Nanobody mutations against a Menderavirus SET domain-containing protein

The target is a SET domain-containing protein from Menderavirus.

Target sequence: MNDPFYIQKSEVHGRGCFAARKILTGEMIRVAVILVQRDTDSDHLFPWDRENKSICLSAVSLCNSSEKPNLKIIEVNKEHLTKTFRATRDIEPGEEIFLKYRI

Starting nanobody, numbered sequentially along the chain: QVQLVESGGGLVQAGGSLRLSCTASGRIDDNYVMAWFRQAPGKERDRVSAIAWSDGSAWYHDSVKGRFTISRDNAKNTVYLQMNSLKPEDTAVYYCAAFDTTYRLFEEAKEYWGQGTQVTVSS

Folding the sequences together gives this model.
């Protein structure tokens, strides 16, 4: 399955995640993750469990945060090591992808 | 390897129209997003519009939505930007860009840039 994301310099902050094609409202994108030690020093890390953090094998790891995200996590599958994202609205190609991160 | 050549810039009065063209040498395929950027004097380069080569789906920055239209012609390896209802704040050097979105883990898309074409909108 083709991952619909790519990495580019963001006009908002640093690098960002961008749509490589139109992504429809409600479309689900499932990505694989790898686990790394909790004390790994990286900006690409997401919570997983007490001993590990996760890295998505996708440009989605580099999404910038917004109070009005166009993508959200809807599932974390610890058996299969995947995360599933859903678009909250239509996203056009070349449009930046945003999540909402909690502190 | 992709080379991009822009044309169609010039001087126009406010309210006028211009059509920019960007012709690519080399192969452009379904993994490409083509885009127009602009840079006004003393400002950072801003994304104006983008188009997926595969199906022609397009994105527009809010400041140009409804006034600008991006399109492509696969047979001519060319992307166009039709700019209508031009305003003095649209004055900038306009750059064509091509992004090869073939994913490589954590690497930025390979990008190619034209040399730019000047658009000047007088009041």
């Amino acid at each position: 399955m083709n991952d619909p994301f790519y990495i580019q310099k963001s006009e908002v902050h640093g690098r960002g995640c961008f749509a490589a094609r139109k992504i429809l409202t409600g479309e689900m994108i499932r990505v694989a993750v790898i686990l790394v030690q909790r004390d790994t020093d990286s900006d690409h890390l997401f919570p997983w469990d007490r001993e590990n953090k996760s890295i998505c094998l996708s440009a989605v790891s580099l999404c910038n945060s917004s109070e009005k995200p166009n993508l959200k996590i809807i599932e974390v599958n610890k058996e299969h090591l995947t995360k599933t994202f859903r678009a909250t609205r239509d996203i056009e190609p070349g449009e930046e992808i945003f999540l909402k991160y909690r502190i | 390897q992709v080379q991009l050549v822009e044309s169609g810039g010039g001087l126009v009065q406010a309210g006028g129209s211009l059509r920019l063209s960007c012709t690519a040498s080399g192969r452009i395929d379904d993994n490409y997003v083509m885009a127009w950027f602009r840079q006004a004097p003393g400002k950072e380069r801003d994304r104006v519009s983008a188009i997926a080569w595969s199906d022609g789906s397009a994105w527009y920055h809010d400041s140009v939505k409804g006034r600008f239209t991006i399109s492509r012609d696969n047979a001519k390896n060319t992307v166009y930007l039709q700019m209508n209802s031009l305003k003095p704040e649209d004055t900038a050097v306009y750059y064509c860009a091509a992004f090869d979105t073939t994913y490589r883990l954590f690497e930025e898309a390979k990008e190619y840039w034209g040399q730019g074409t000047q658009v000047t909108v007088s009041s």

All structures and binding effects described here are computed rather than measured.

The first candidate carries the binder mutations S57->M + W59->M + F106->S, and its predicted affinity falls far below that of the starting design. Originally, S57 in CDR2 rests on target P93 and W59 on target E92 and E95, while F106 in CDR3 lies against target I55 and hydrogen-bonds through its backbone to target R15. The candidate cannot be placed reliably on the target. Losing two aromatic side chains may be responsible, but no mutation is isolated. The starting design remains the running best.

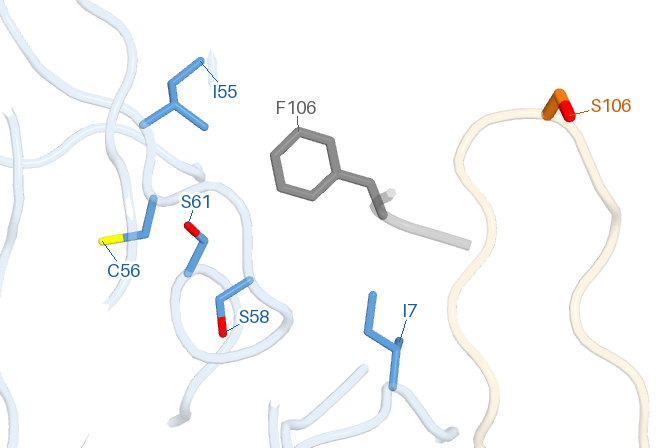
F106->S overlaid on the earlier pose near target I7, I55 and C56, with the old side chain in gray, the new one in orange and target residues in blue. These views use one predicted model apiece and draw its polar contacts as dashes; the text follows the consensus of the predictions, so the two can differ.

With V33->I + Y103->V + F106->W included, the binder is predicted to outbind the running best. I33 in CDR1 keeps the valine's contacts with target Y6 and A20, whereas V103 in CDR3 gives up the tyrosine's contacts with target S58 and A59. W106 lies against target I7, I55 and L57 and hydrogen-bonds to the backbone of C56 and S58. Backbone hydrogen bonds from binder position 106 to target R15 and from binder R47 to target E11 are lost. The indole, larger than a phenyl ring and able to donate a hydrogen bond, is a plausible contributor, although its effect cannot be separated from the others. All three mutations are carried forward.

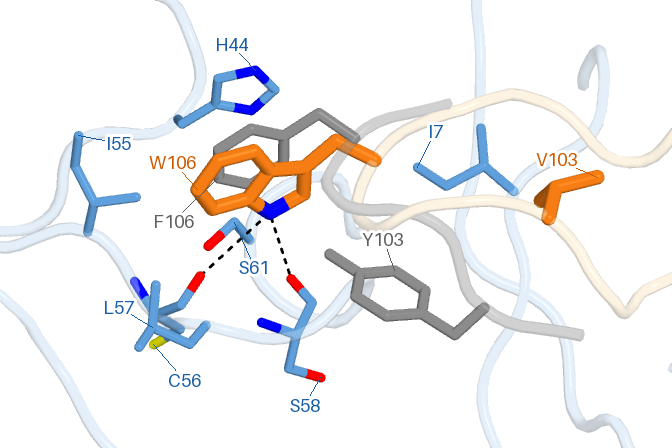
F106->W and Y103->V, with target I7, I55, C56, L57 and S58.

With F99->K + W106->F + E108->P in place, the target is predicted to be engaged far less well, and the set is discarded. In the running best, F99 touches target Q8, E108 touches target I7 and R15, and W106 makes the contacts just described. No dependable bound structure emerges for the candidate. A new charge, a smaller ring and a proline constraint on CDR3 could each contribute.

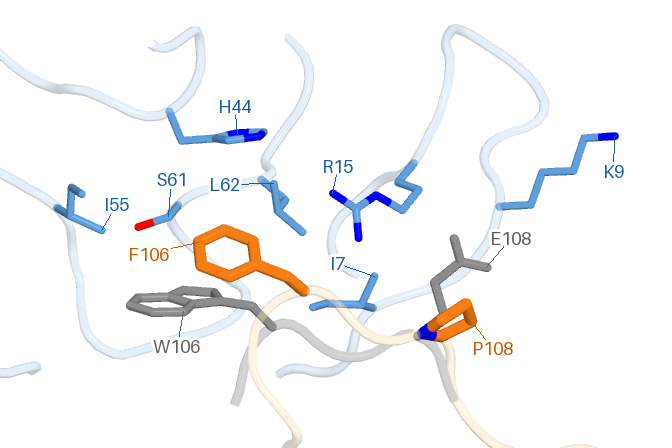
W106->F and E108->P, with target I7, R15 and I55.

The effect of A52->L is to reduce predicted binding sharply. A52 in CDR2 sits against target P93, and the leucine variant has no well-defined binding mode. A likely inference is that the space beside the rigid proline ring admits a methyl group but not a bulky, branched side chain. Alanine is retained.

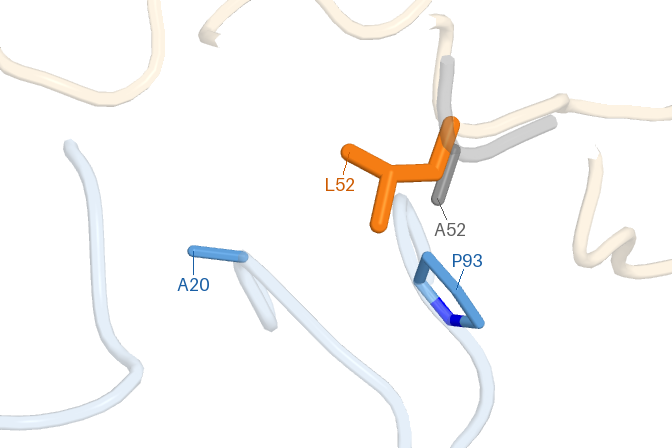
A52->L, with target A20 and P93.

The next candidate carries E111->L, and predicted affinity worsens greatly. E111 in CDR3 only grazes target Q8 and K9, yet its replacement leaves the complex unresolved. Such light contact does not explain the size of the loss, although leucine may be a poor neighbour for these polar side chains. Glutamate stays.

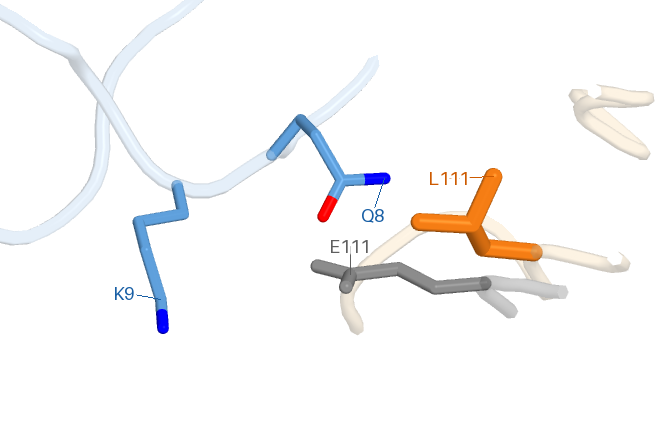
E111->L, with target Q8 and K9.

When L105->Y is included, the binder is expected to underperform the running best. L105 in CDR3 lies against target L57 and S58. The tyrosine instead meets target I7, S58 and A59, with hydrogen bonds from its backbone to R15 and to the backbone of C56. However, neighbouring W106 loses its packing against target I7 and I55 and its own bond to C56. Binder R47 regains its backbone bond to target E11, but binder D46 now brings a like charge near that glutamate. The larger ring appears to compete with the tryptophan for the same surface, and it is not kept.

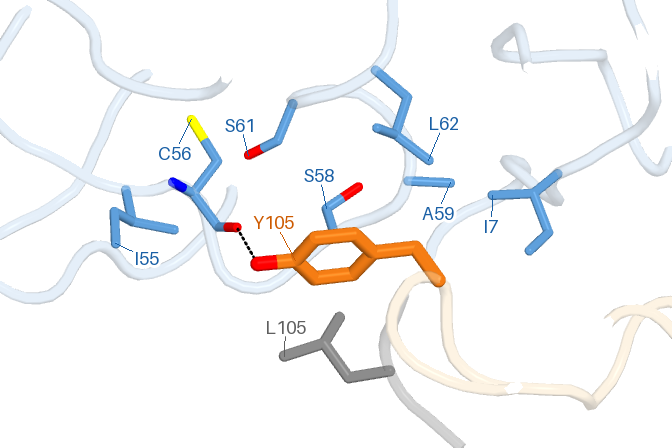
L105->Y, with the old binder overlaid on the new pose near target I7, C56, S58 and A59.

With L105->I in place, the target is engaged about as well as before in the prediction. Isoleucine preserves the contacts with target L57 and S58, suggesting that size and aliphatic character matter more here than the position of the branch. The running best keeps leucine.

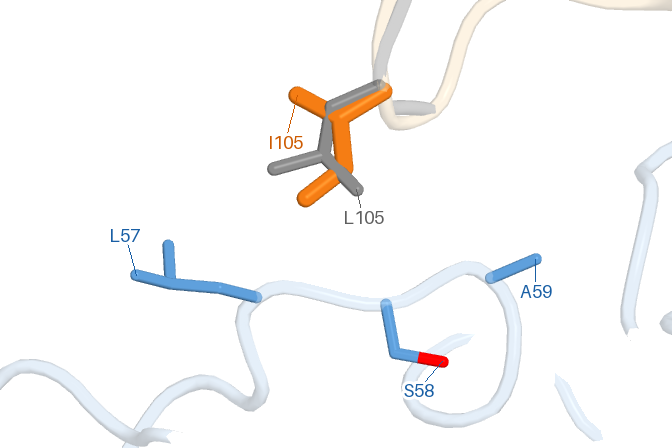
L105->I, with target L57, S58 and A59.

The effect of E108->N is to strengthen predicted binding. The glutamate lies against target I7 and R15 without forming a salt bridge, whereas the asparagine hydrogen-bonds to R15. Binder W106 also gains a backbone hydrogen bond to target R15 while losing contact with target I7. The shorter, neutral amide may let the loop settle more favorably against the arginine, so an opposite charge is not necessarily the best partner. N108 joins the running best.

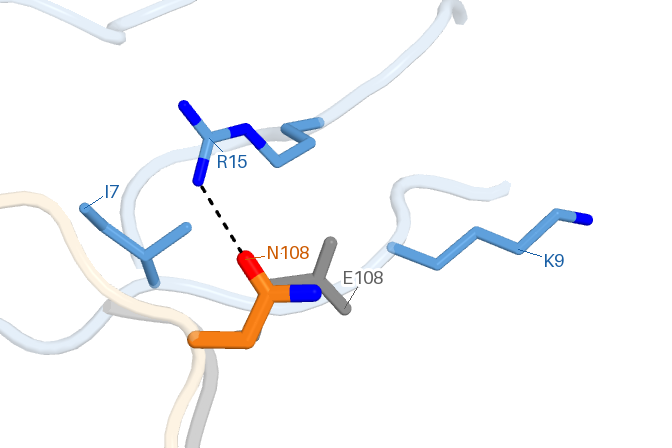
E108->N, with target I7, K9 and R15.

A52->L is next evaluated in the N108 background, and predicted affinity drops steeply. The alanine still rests on target P93, and the leucine variant again cannot be positioned reliably. The repeat supports a local steric limit that the change in CDR3 does not relieve, and A52 stays.

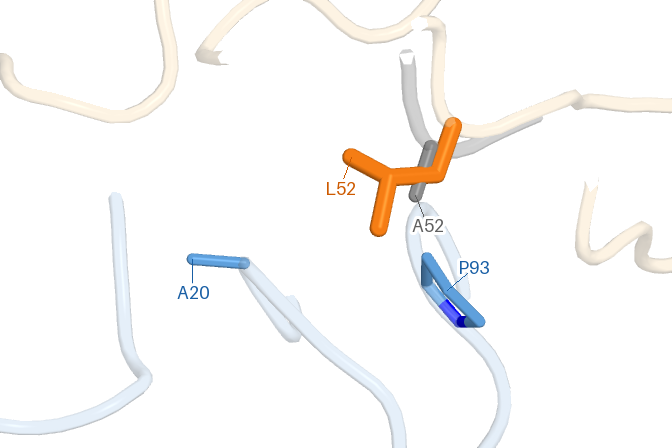
A52->L in the N108 background, with target A20 and P93.

A binder that includes W59->R is predicted to fall far short of the running best. W59 lies against target E92 and E95, which might seem natural partners for arginine, but the candidate yields no trustworthy complex. The broad indole face probably supplies packing against the glutamates' carbon atoms that a flexible cation cannot replace. Tryptophan is retained.

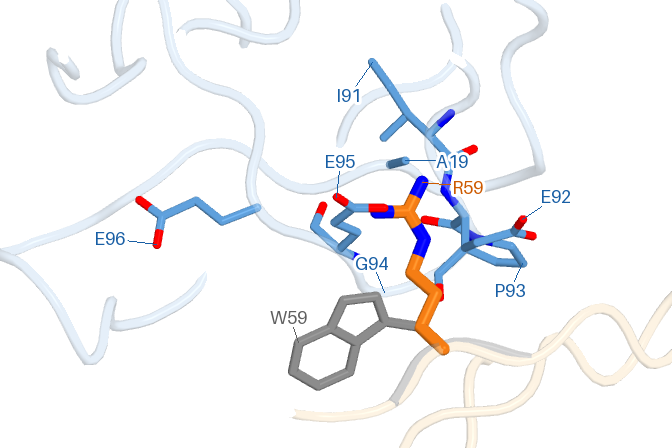
W59->R overlaid on the earlier pose near target E92, P93 and E95.

With I33->A in place, modelled engagement of the target is far poorer. In the running best, I33 spans target Y6 and P93, whereas the alanine variant has no clear bound arrangement. Valine and isoleucine both support an interface here, so a methyl group is presumably too short to fill the space between these rings. I33 is kept.

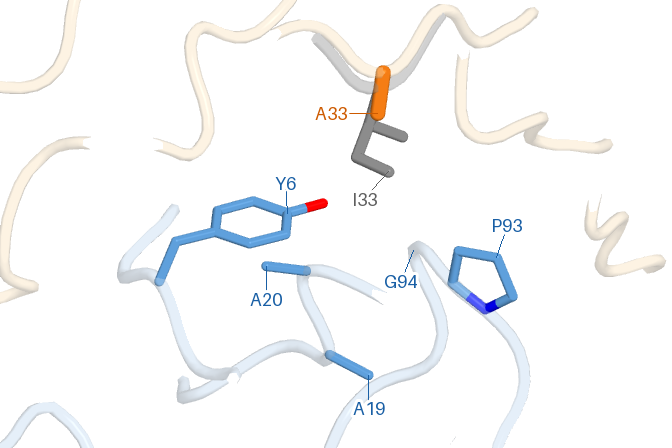
I33->A overlaid on the earlier pose near target Y6, A20 and P93.

F99->L leaves predicted binding essentially as it was. The phenylalanine contacts target Q8, and the leucine reaches both Y6 and Q8. Binder E111 now lies against target Q8 and hydrogen-bonds to it, and binder R47 gains a backbone bond to target E11. These added contacts bring no clear advantage, and the running best is unchanged.

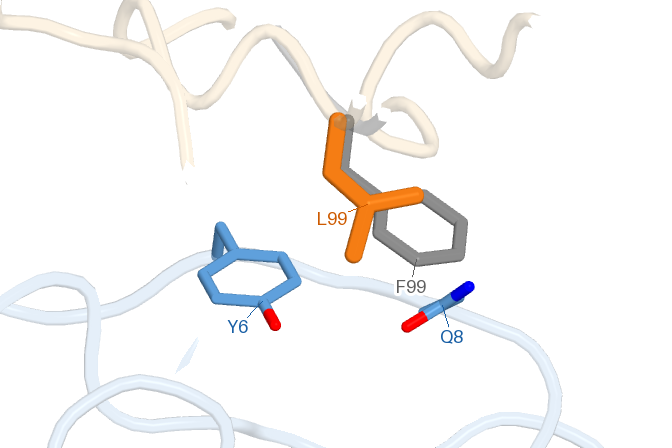
F99->L, with target Y6 and Q8.

The next mutation is W106->M, and predicted affinity worsens. The tryptophan is by now nestled among target H44, I55, L57 and L62. Methionine keeps H44, L62 and the backbone bond to target R15, but loses I55, L57 and the hydrogen bonds to the target backbone at C56 and S58. A slender side chain without a donor seems to satisfy only part of this site, and W106 is retained.

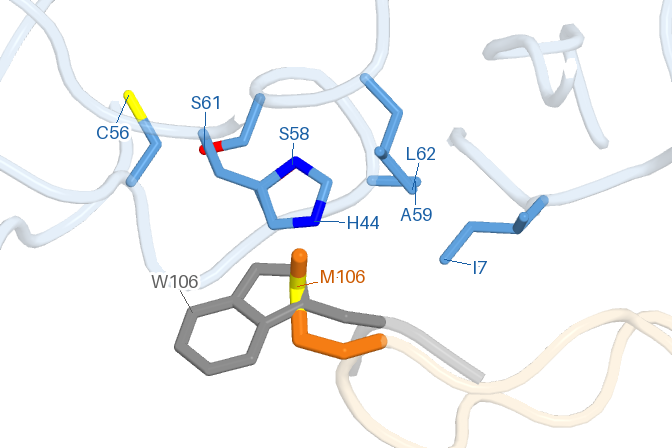
W106->M, with target H44, C56, S58 and L62.

With L105->D included, the binder is expected to underperform the running best by a wide margin. L105 makes a hydrophobic contact with target L57, and no credible complex is obtained with aspartate. The cost of desolvating a carboxylate beside a leucine is a likely cause, consistent with the tolerance of isoleucine here. The mutation is discarded.

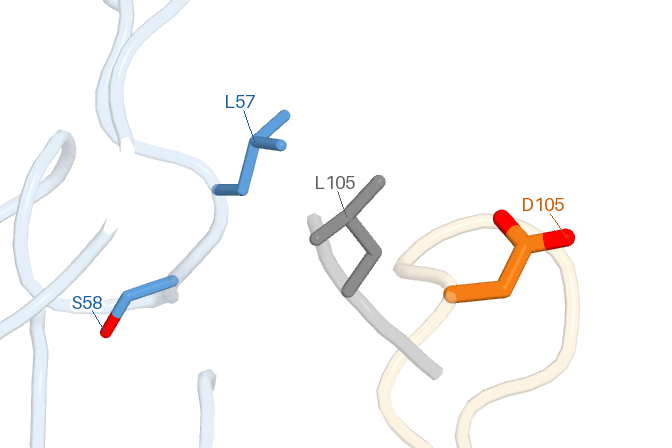
L105->D overlaid on the earlier pose near target L57 and S58.

With A50->D in place, the target is predicted to be engaged far worse. A50 in CDR2 only brushes target P93 and G94, and the variant's position on the target is uncertain. The loss probably reflects what aspartate adds, namely bulk and negative charge beside a target loop that already carries E92 and E95. Alanine is kept.

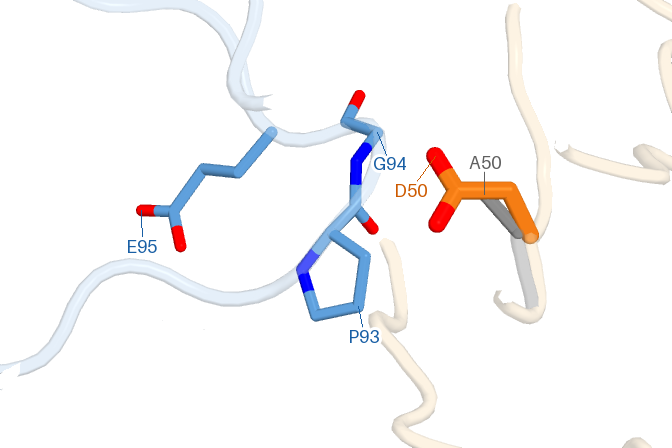
A50->D overlaid on the earlier pose near target P93, G94 and E95.

The effect of F99->I is to improve predicted binding. Isoleucine extends the phenylalanine's contact with target Q8 to include Y6, and binder E111 gains packing and a hydrogen bond with Q8. In the binder framework, E44 forms a salt bridge with target K9, while R47 loses its packing against target E11. Leucine produces the same gains at Y6 and Q8 without a clear benefit, so those alone do not explain the result. The beta-branched side chain may seat the binder slightly differently and permit the salt bridge. The mutation is carried forward.

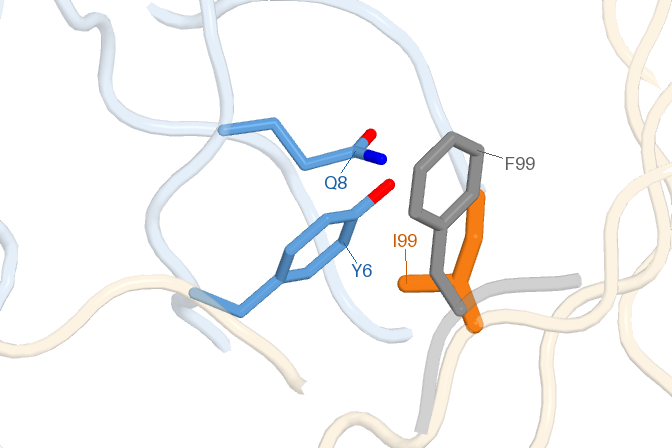
F99->I, with target Y6 and Q8.

The best design overall is V33->I + F99->I + Y103->V + F106->W + E108->N. It is predicted to bind far better than the starting nanobody, although its interface is modelled with only moderate confidence.

Final sequence: QVQLVESGGGLVQAGGSLRLSCTASGRIDDNYIMAWFRQAPGKERDRVSAIAWSDGSAWYHDSVKGRFTISRDNAKNTVYLQMNSLKPEDTAVYYCAAIDTTVRLWENAKEYWGQGTQVTVSS

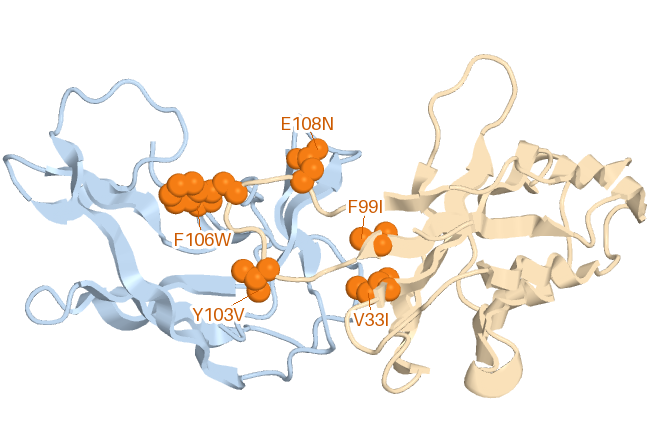
The whole final complex, with the target in pale blue, the binder in pale orange and the side chains that differ from the start as orange spheres.

The predictions favor a CDR3 with tryptophan at position 106, where it packs among target I55, L57 and L62 and hydrogen-bonds to the backbone of C56 and S58. They also favor leucine or isoleucine at binder position 105 against target L57, asparagine at 108 facing target R15, and isoleucine at 99 against target Y6 and Q8. Around target P93, the preferred binder has a branched aliphatic residue at 33, small residues at 50 and 52, and tryptophan at 59. Polar contacts complete the modelled interface: binder E44 with target K9, binder R47 with target Q8, K9 and E11, binder E111 with target Q8, and the backbone of binder A109 with that of target I7. Of these binder residues, only E111 is probed by mutation. The predictions disfavor added bulk at 52, aspartate at 50 or 105, tyrosine at 105, truncation at 33, arginine at 59, methionine at 106 and leucine at 111.